A Study Guide to Binding a RelE/ParE-Family Toxin

A tryptophan is the landmark of this site: a broad aromatic side chain on a target helix, with acidic residues nearby. The target is a type II toxin-antitoxin system RelE/ParE family toxin from Zhenpiania hominis, and the sequence shown may be one domain of it. The binder is a small protein of 85 residues.

Target sequence: MKTKIRYAPEAETDLEQIWDYLLSELASPQAAEQTVTQILDTVDSLEDFPKRGTPLSAVTDVESGYRFLLSGPYIVFYRIEKDAIYIDRILHEKQDFLRILFSDLQ

Starting binder sequence: QEYLDLKDRIDPYRYYDPDTLIKMLIKRLFRRYIQNVYEFEISGSEEAAEIAESTLTLYIRIMDRSLASSLEDDEEDEDEEDEED

Co-folded model of the target and the binder:
């Protein structure tokens, strides 16, 4: 069986904001559709390949338990647990994502 | 750096399964679709018509992901072997 995927409420809100932004700002609904679908497919791939993302410690030198995957300019932050993969945030690369990510854990 | 070992434990009950996530996205997509249909009817905006069409397409793709997740019946068989608790 595949590993379960679970989304944080914050990640759900992140997705809604991304799709609203893409539809409003890109003026290309096809590009917006492709971007959102690719993010969802990227997350779905973790069911079969949980460790395909890069450990966040590899780029920050800080042990945090987070891994990340890229989908265009978007970054999926997740953690692997025995029972499931937990998607905590889905953020744009231009956001202050480390501050956002670790303030949520405090 | 050592303080990251003190991170909060994950509370699985706070997190949405994919079906719940999809329902939330569907509600937002439906609202966006209606807004753009209305904008097209009022102003003739071709951009609004295109956004409405793409929103519908995205809605269908998200529904397909819900169908894939509904194969959860298969995942129940996996837990018997590793159930220690």
């Amino acid at each position: 069986m595949k590993t379960k995927i679970r989304y944080a409420p914050e990640a759900e809100t992140d997705l809604e904001q991304i799709w609203d932004y893409l539809l409003s700002e890109l003026a290309s609904p096809q590009a917006a559709e492709q971007t959102v679908t690719q993010i969802l497919d990227t997350v779905d791939s973790l069911e079969d390949f949980p460790k395909r993302g890069t450990p966040l410690s590899a780029v920050t030198d800080v042990e945090s338990g987070y891994r990340f995957l890229l989908s265009g300019p978007y970054i999926v932050f997740y953690r692997i647990e025995k029972d499931a993969i937990y998607i905590d945030r889905i953020l744009h690369e231009k956001q202050d994502f480390l501050r956002i990510l670790f303030s949520d854990l405090q | 750096q050592e303080y990251l070992d003190l991170k909060d434990r994950i509370d699985p009950y706070r997190y949405y399964d994919p079906d719940t996530l999809i329902k939330m996205l569907i509600k937002r997509l439906f609202r966006r679709y209606i807004q753009n249909v209305y904008e097209f009817e009022i102003s003739g905006s071709e951009e609004a018509a295109e956004i409405a069409e793409s929103t519908l397409t995205l809605y269908i793709r998200i529904m397909d992901r819900s169908l894939a997740s509904s194969l959860e019946d298969d995942e129940e068989d996996e837990d018997e072997e590793d159930e220690e608790d």

The tryptophan is the target's W19. In the starting model, the binder's L29, T55 and L58 pack on it. Binder arginines pair with the target's acids: R14 with E10, R28 with E16, R61 with E33 and R65 with D41. The binder's loop residue Y15 lies against the target's strands.

Each step below tests mutations on the parent sequence, meaning the best design so far, and a mutation is kept only if the variant ranks higher. The structures and the binding effects alike are computed estimates, and only experiments could confirm them.

Problem: Assess whether the K7R, L21H variant of the starting design is likely to gain or lose affinity for the target.

Solution: Likely to lose affinity, so the parent sequence stays. K7, in a binder loop, only grazes the target's S64 and R79, and arginine keeps its positive charge. L21, on helix 1, packs on the target's Y7, E12 and L15. The variant's placement is too uncertain to read new contacts. Histidine is more polar than leucine, which probably suits this greasy spot less well, though the two mutations are not separated.

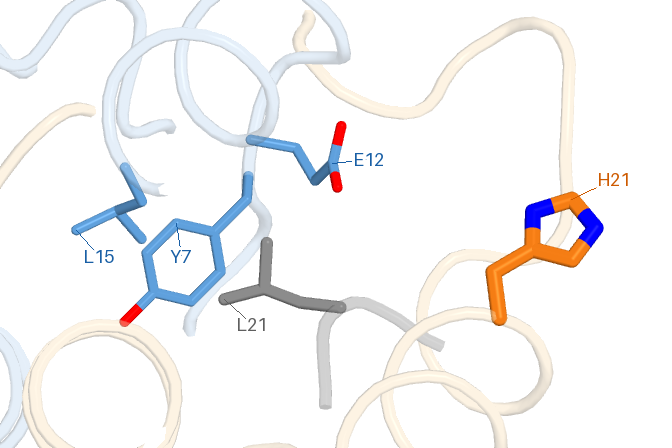
Binder mutation L21H, laid onto the earlier design's pose, with the old side chain gray, the new one orange and target residues Y7, E12 and L15 blue. Only one of the repeated predictions is pictured each time, with dashes for its possible hydrogen bonds; the text goes by what most predictions agree on, which may be fewer bonds.

Problem: Pick the right word for the L4M, R28P variant's binding: stronger or weaker?

Solution: Weaker, by prediction, and the starting design remains the parent. L4, in a loop, packs on the target's V62 and F102; R28, on helix 1, forms a salt bridge with E16. The model does not settle on a reliable pose for the variant. Proline cannot carry arginine's charge, so losing the E16 pairing is a plausible cause, but L4M may contribute.

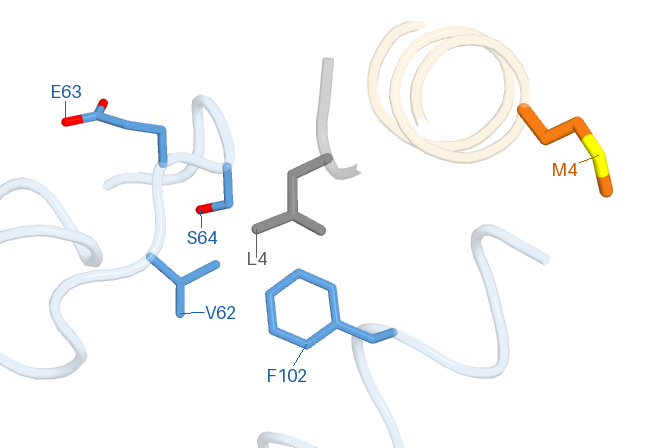
Binder mutation L4M, laid onto the earlier design's pose, near target residues V62, E63, S64 and F102.

Problem: Rate R28Y, R32I as positive, negative, or null for affinity.

Solution: Positive, most likely, and by a large margin; both mutations enter the parent sequence. On helix 1, R28 gives up its salt bridge with the target's E16, but Y28 still packs there and hydrogen-bonds to D20. R32 had packed on W19 and hydrogen-bonded to S24, whereas I32 only brushes L23. On helix 2, T55 gains a hydrogen bond to W19. Tyrosine can offer both an aromatic face and a polar group here, which may outweigh the lost charge. The gain belongs to the pair.

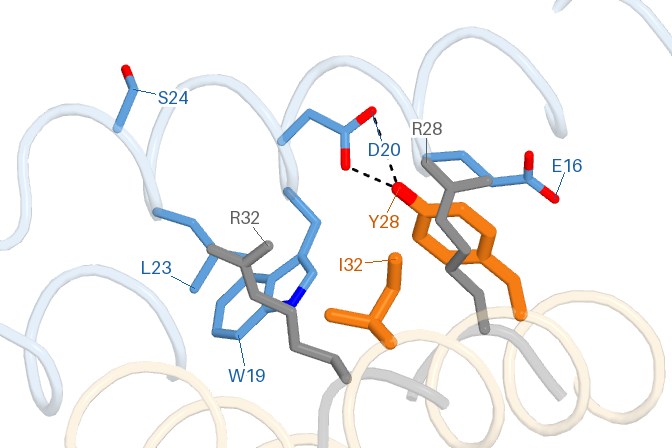
Binder mutations R28Y and R32I beside target residues E16, W19, D20, L23 and S24.

Problem: Assess whether the Y28P, R61K variant is likely to gain or lose affinity for the target.

Solution: Likely to lose a great deal of affinity, so neither mutation is kept. Y28 packs on the target's E16 and bonds to D20, while R61, on helix 2, forms a salt bridge with E33. The variant has no dependable modelled pose. Proline has neither an aromatic ring nor a hydroxyl to replace tyrosine's contacts, a likely factor. Lysine at least preserves the charge at 61.

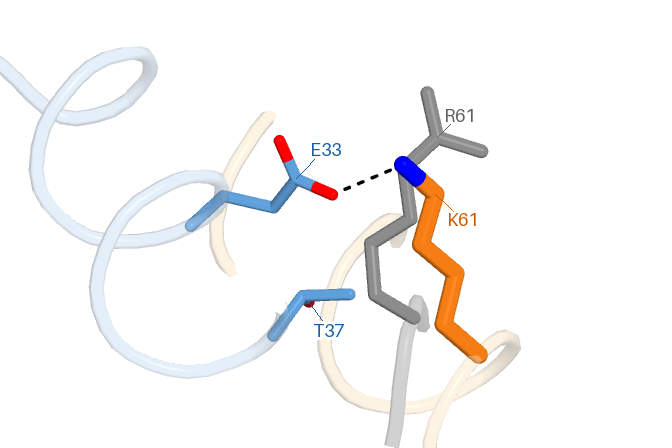
Binder mutation R61K beside target residues E33 and T37.

Problem: Pick the right word for the D17F variant's binding: stronger or weaker?

Solution: Much weaker, by prediction; D17 stays in the parent sequence. This aspartate sits in the loop just before helix 1 and only skims the target's I5. So slight a contact does not explain so large a drop, and the variant's own pose is unreliable. Phenylalanine replaces a small charged group with a bulky aromatic one, which this tight spot may not tolerate.

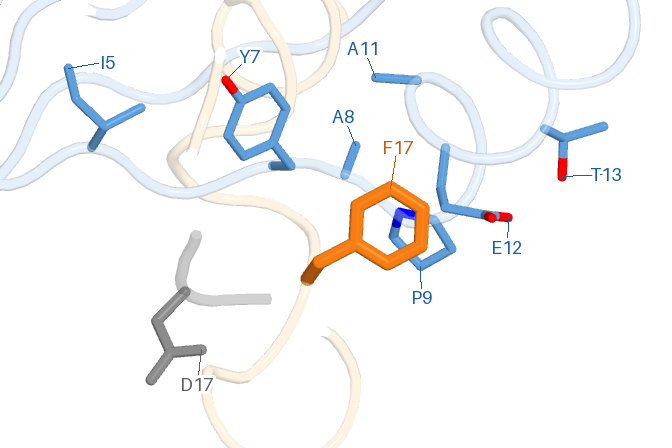
Binder mutation D17F, laid onto the earlier design's pose, near target residues I5, Y7, A8, P9, A11, E12 and T13.

Problem: Rate Y28P, E47D as positive, negative, or null for affinity.

Solution: Negative, most likely, and strongly so; the parent sequence is unchanged. Y28 again stands to lose its packing on the target's E16 and its bond to D20. E47, on helix 2, packs on L26, and aspartate is a shorter acid. No trustworthy complex emerges for the variant. The loss of tyrosine's ring and hydroxyl is again a reasonable suspect, but the pairing leaves E47D's share unknown.

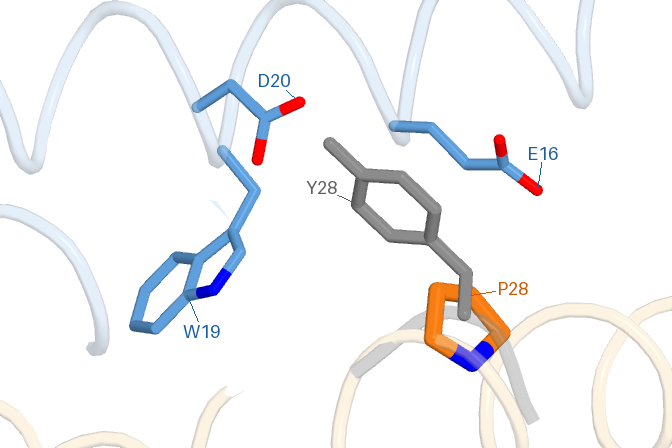
Binder mutation Y28P beside target residues E16, W19 and D20.

Problem: Assess whether the T57R, R61K variant is likely to gain or lose affinity for the target.

Solution: Likely to gain affinity, and both mutations join the parent sequence. On helix 2, T57 packs on the target's E33; R57 touches P29, Q30 and E33, all lightly. K61 keeps the salt bridge with E33 that R61 had and also packs on T37. A second positive charge near acidic E33 probably helps, though the two effects cannot be divided.

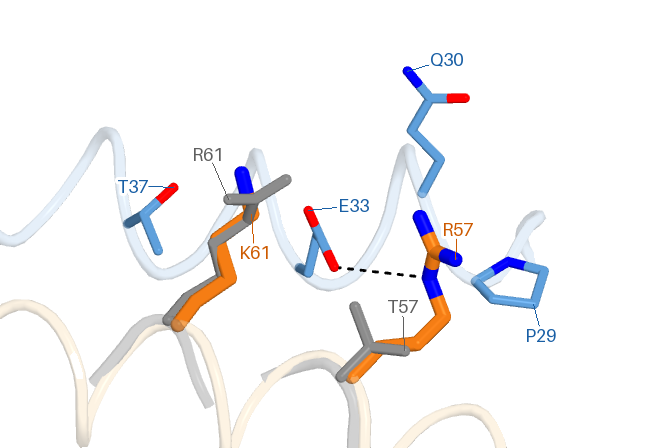
Binder mutations T57R and R61K beside target residues P29, Q30, E33 and T37.

Problem: Pick the right word for the D17E, R65Y variant's binding: stronger or weaker?

Solution: Far weaker, by prediction, so both mutations are dropped. D17 makes only glancing contact with the target's I5 and R6. R65, on helix 2, packs on L40 and forms salt bridges with D41 and D44. The variant cannot be placed with confidence. Tyrosine lacks the positive charge that pairs with two aspartates, a likely cost, but D17E shares the result.

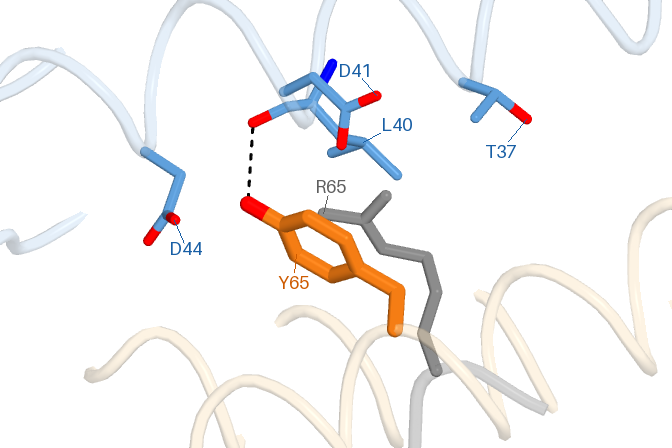
Binder mutation R65Y beside target residues T37, L40, D41 and D44.

Problem: Rate Y15F, R65H as positive, negative, or null for affinity.

Solution: Negative, most likely, with a large drop; the parent sequence holds. Y15, in the loop, packs on the target's R6, Y7, A8 and Y86 and hydrogen-bonds to R79 and D88. Phenylalanine keeps the ring but has no hydroxyl for those bonds. R65 again faces D41 and D44, where histidine carries positive charge less dependably. Either loss could matter, and the variant's uncertain pose cannot rank them.

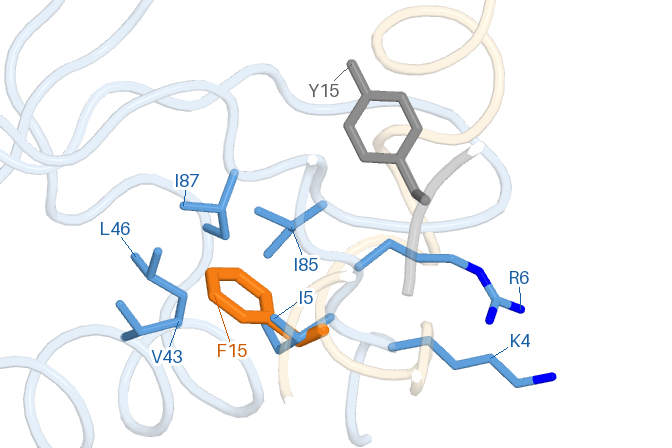
Binder mutation Y15F, laid onto the earlier design's pose, near target residues K4, I5, R6, V43, L46, I85 and I87.

Problem: Assess whether the M24L, S54A variant is likely to gain or lose affinity for the target.

Solution: Likely to gain affinity, and both mutations are carried forward. L24, on helix 1, packs on the target's E12 as M24 did; A54, on helix 2, keeps S54's packing on W19 and P29. Nearby, Y28 now packs on W19 and hydrogen-bonds to the backbone of E16, while P18 loses its packing on Y7. Alanine is less polar than serine, which may suit the surface of W19 and P29. The credit is shared.

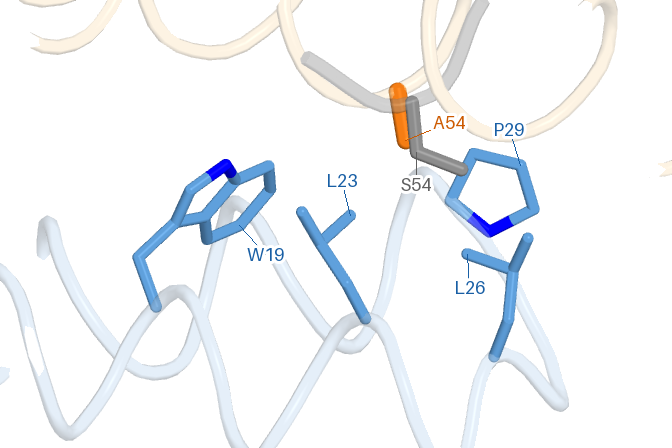
Binder mutation S54A beside target residues W19, L23, L26 and P29.

Problem: Pick the right word for the L6R variant's binding: stronger or weaker?

Solution: Stronger, by prediction, and R6 enters the parent sequence. The binder's loop residue L6 has no steady target contact, and R6 merely touches the target's S64. On helix 2, E53 gains packing on P29. These small changes do not fully explain the gain; perhaps a charged side chain is simply more at ease than leucine where little of the target covers it.

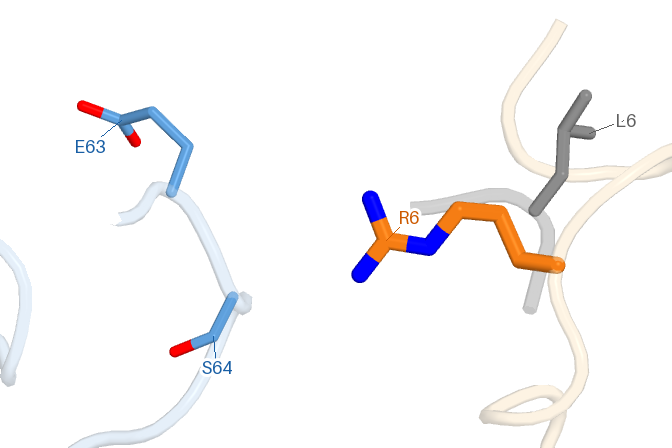
Binder mutation L6R beside target residues E63 and S64.

Problem: Rate L21A, E47R as positive, negative, or null for affinity.

Solution: Negative, most likely, and heavily so; neither mutation is kept. L21 packs on the target's Y7, E12 and L15, but A21 reaches only Y7. R47 gains packing on L26 and a hydrogen bond to the backbone of L23, and K61 gains a salt bridge with E33. Those additions do not rescue the variant. Alanine's smaller side chain probably leaves the L21 site underfilled, though E47R is not cleared.

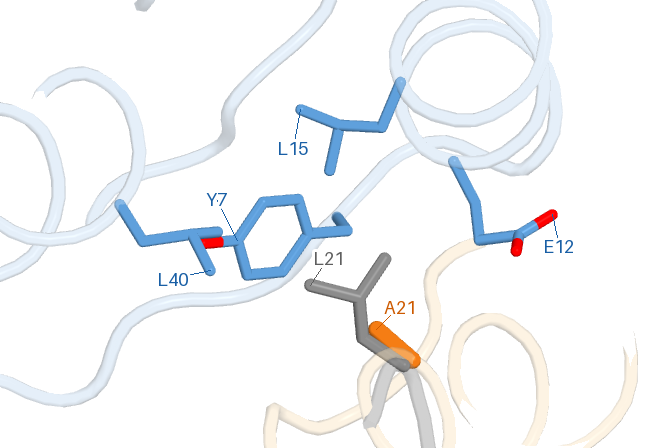
Binder mutation L21A beside target residues Y7, E12, L15 and L40.

Problem: Assess whether the Y15R, E53Q variant is likely to gain or lose affinity for the target.

Solution: Likely to lose much affinity, so the parent sequence stands. Y15 packs on the target's R6, Y7, A8, Y86 and D88 and hydrogen-bonds to R79 and D88. E53 packs on P29. The variant's pose is not reliable. Arginine lacks the aromatic ring and would bring positive charge close to the target's own R6 and R79, a plausible penalty. E53Q's part is unresolved.

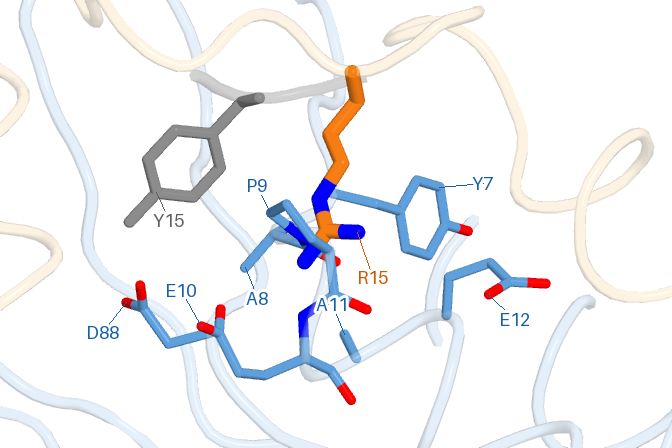
Binder mutation Y15R, laid onto the earlier design's pose, near target residues Y7, A8, P9, E10, A11, E12 and D88.

Problem: Pick the right word for the I32T variant's binding: stronger or weaker?

Solution: Much weaker, by prediction; I32 remains. Its own contact is slight either way, moving from the target's L23 to W19. The larger changes are elsewhere: Y28 loses its packing on W19 and its bond to the backbone of E16, and E53 leaves P29. Threonine is more polar than isoleucine, which may suit this part of helix 1 poorly.

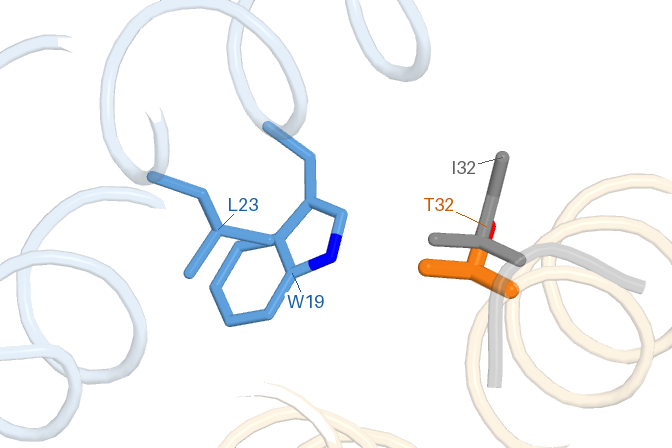
Binder mutation I32T beside target residues W19 and L23.

Problem: Rate I51L as positive, negative, or null for affinity.

Solution: Negative, most likely, so I51 is retained. On helix 2, both side chains pack on the target's L23, and both are greasy and similar in size. The direct contact therefore does not explain the loss. Y28 again gives up W19 and the backbone of E16, and E53 gives up P29, which suggests that a subtle change in shape can matter here.

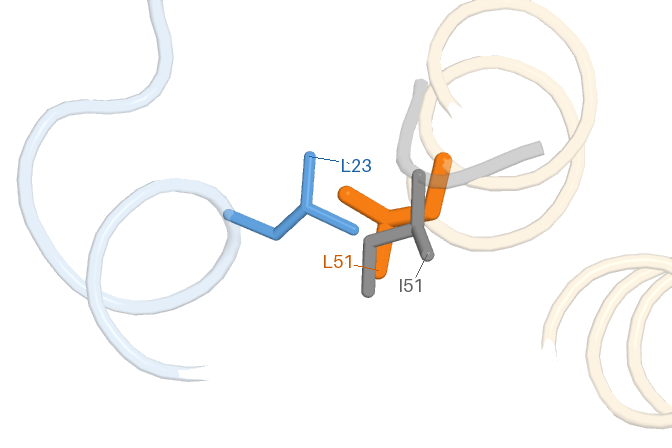
Binder mutation I51L beside target residue L23.

Problem: Assess whether the D17T, Y28H variant is likely to gain or lose affinity for the target.

Solution: Likely to lose affinity, and the parent sequence is kept. T17 packs on the target's R6, and H28 keeps E16 and bonds to D20, but the packing on W19 is gone. K7 gains L105, I32 gains L23 and K61 regains its salt bridge with E33, yet the variant still ranks lower. Histidine's smaller ring may serve W19 less well, with D17T a possible contributor.

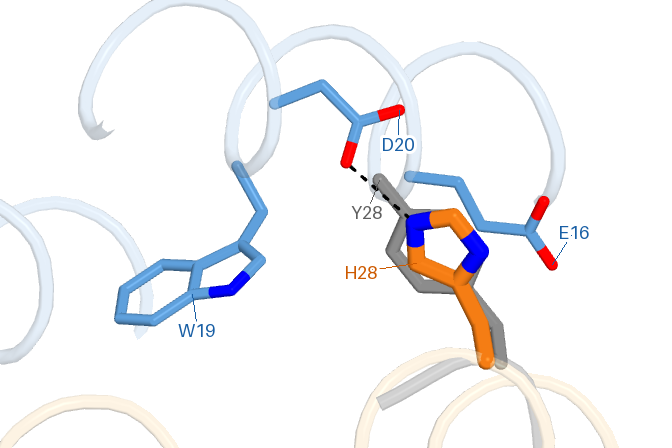
Binder mutation Y28H beside target residues E16, W19 and D20.

The overall best is therefore the parent sequence that gained L6R, and it is predicted to bind far better than the starting design.

Final binder sequence: QEYLDRKDRIDPYRYYDPDTLIKLLIKYLFRIYIQNVYEFEISGSEEAAEIAEATLRLYIKIMDRSLASSLEDDEEDEDEEDEED

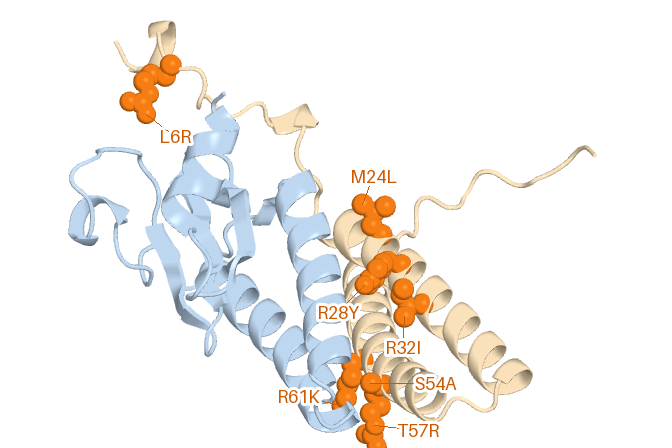
The whole final complex, with the target pale blue, the binder pale orange and the side chains that differ from the start shown as orange spheres.

What does this target want from a binder? Around W19, the predictions favor tyrosine at 28, alanine at 54 and the existing L29, T55 and L58. Proline at 28 fares badly in every combination tried, and histidine there also ranks lower, though always alongside another mutation. Isoleucine is favored at 32 and 51; I32T and I51L each lose ground alone.

Against the target's Y7 and L15, a full-sized greasy side chain at 21 looks best, since variants with histidine or alanine both fall. At 15, tyrosine's ring and hydroxyl both appear useful. Facing the acids, positive charge is favored: R65 toward D41 and D44, and R57 with K61 near E33. A salt bridge alone is no guarantee, because several weaker variants show one at K61.

Finally, D17 is best left alone: phenylalanine is strongly disfavored by itself, and glutamate and threonine appear only in losing pairs. Arginine is favored at the lightly engaged position 6. Where mutations were tested together, their separate effects remain open.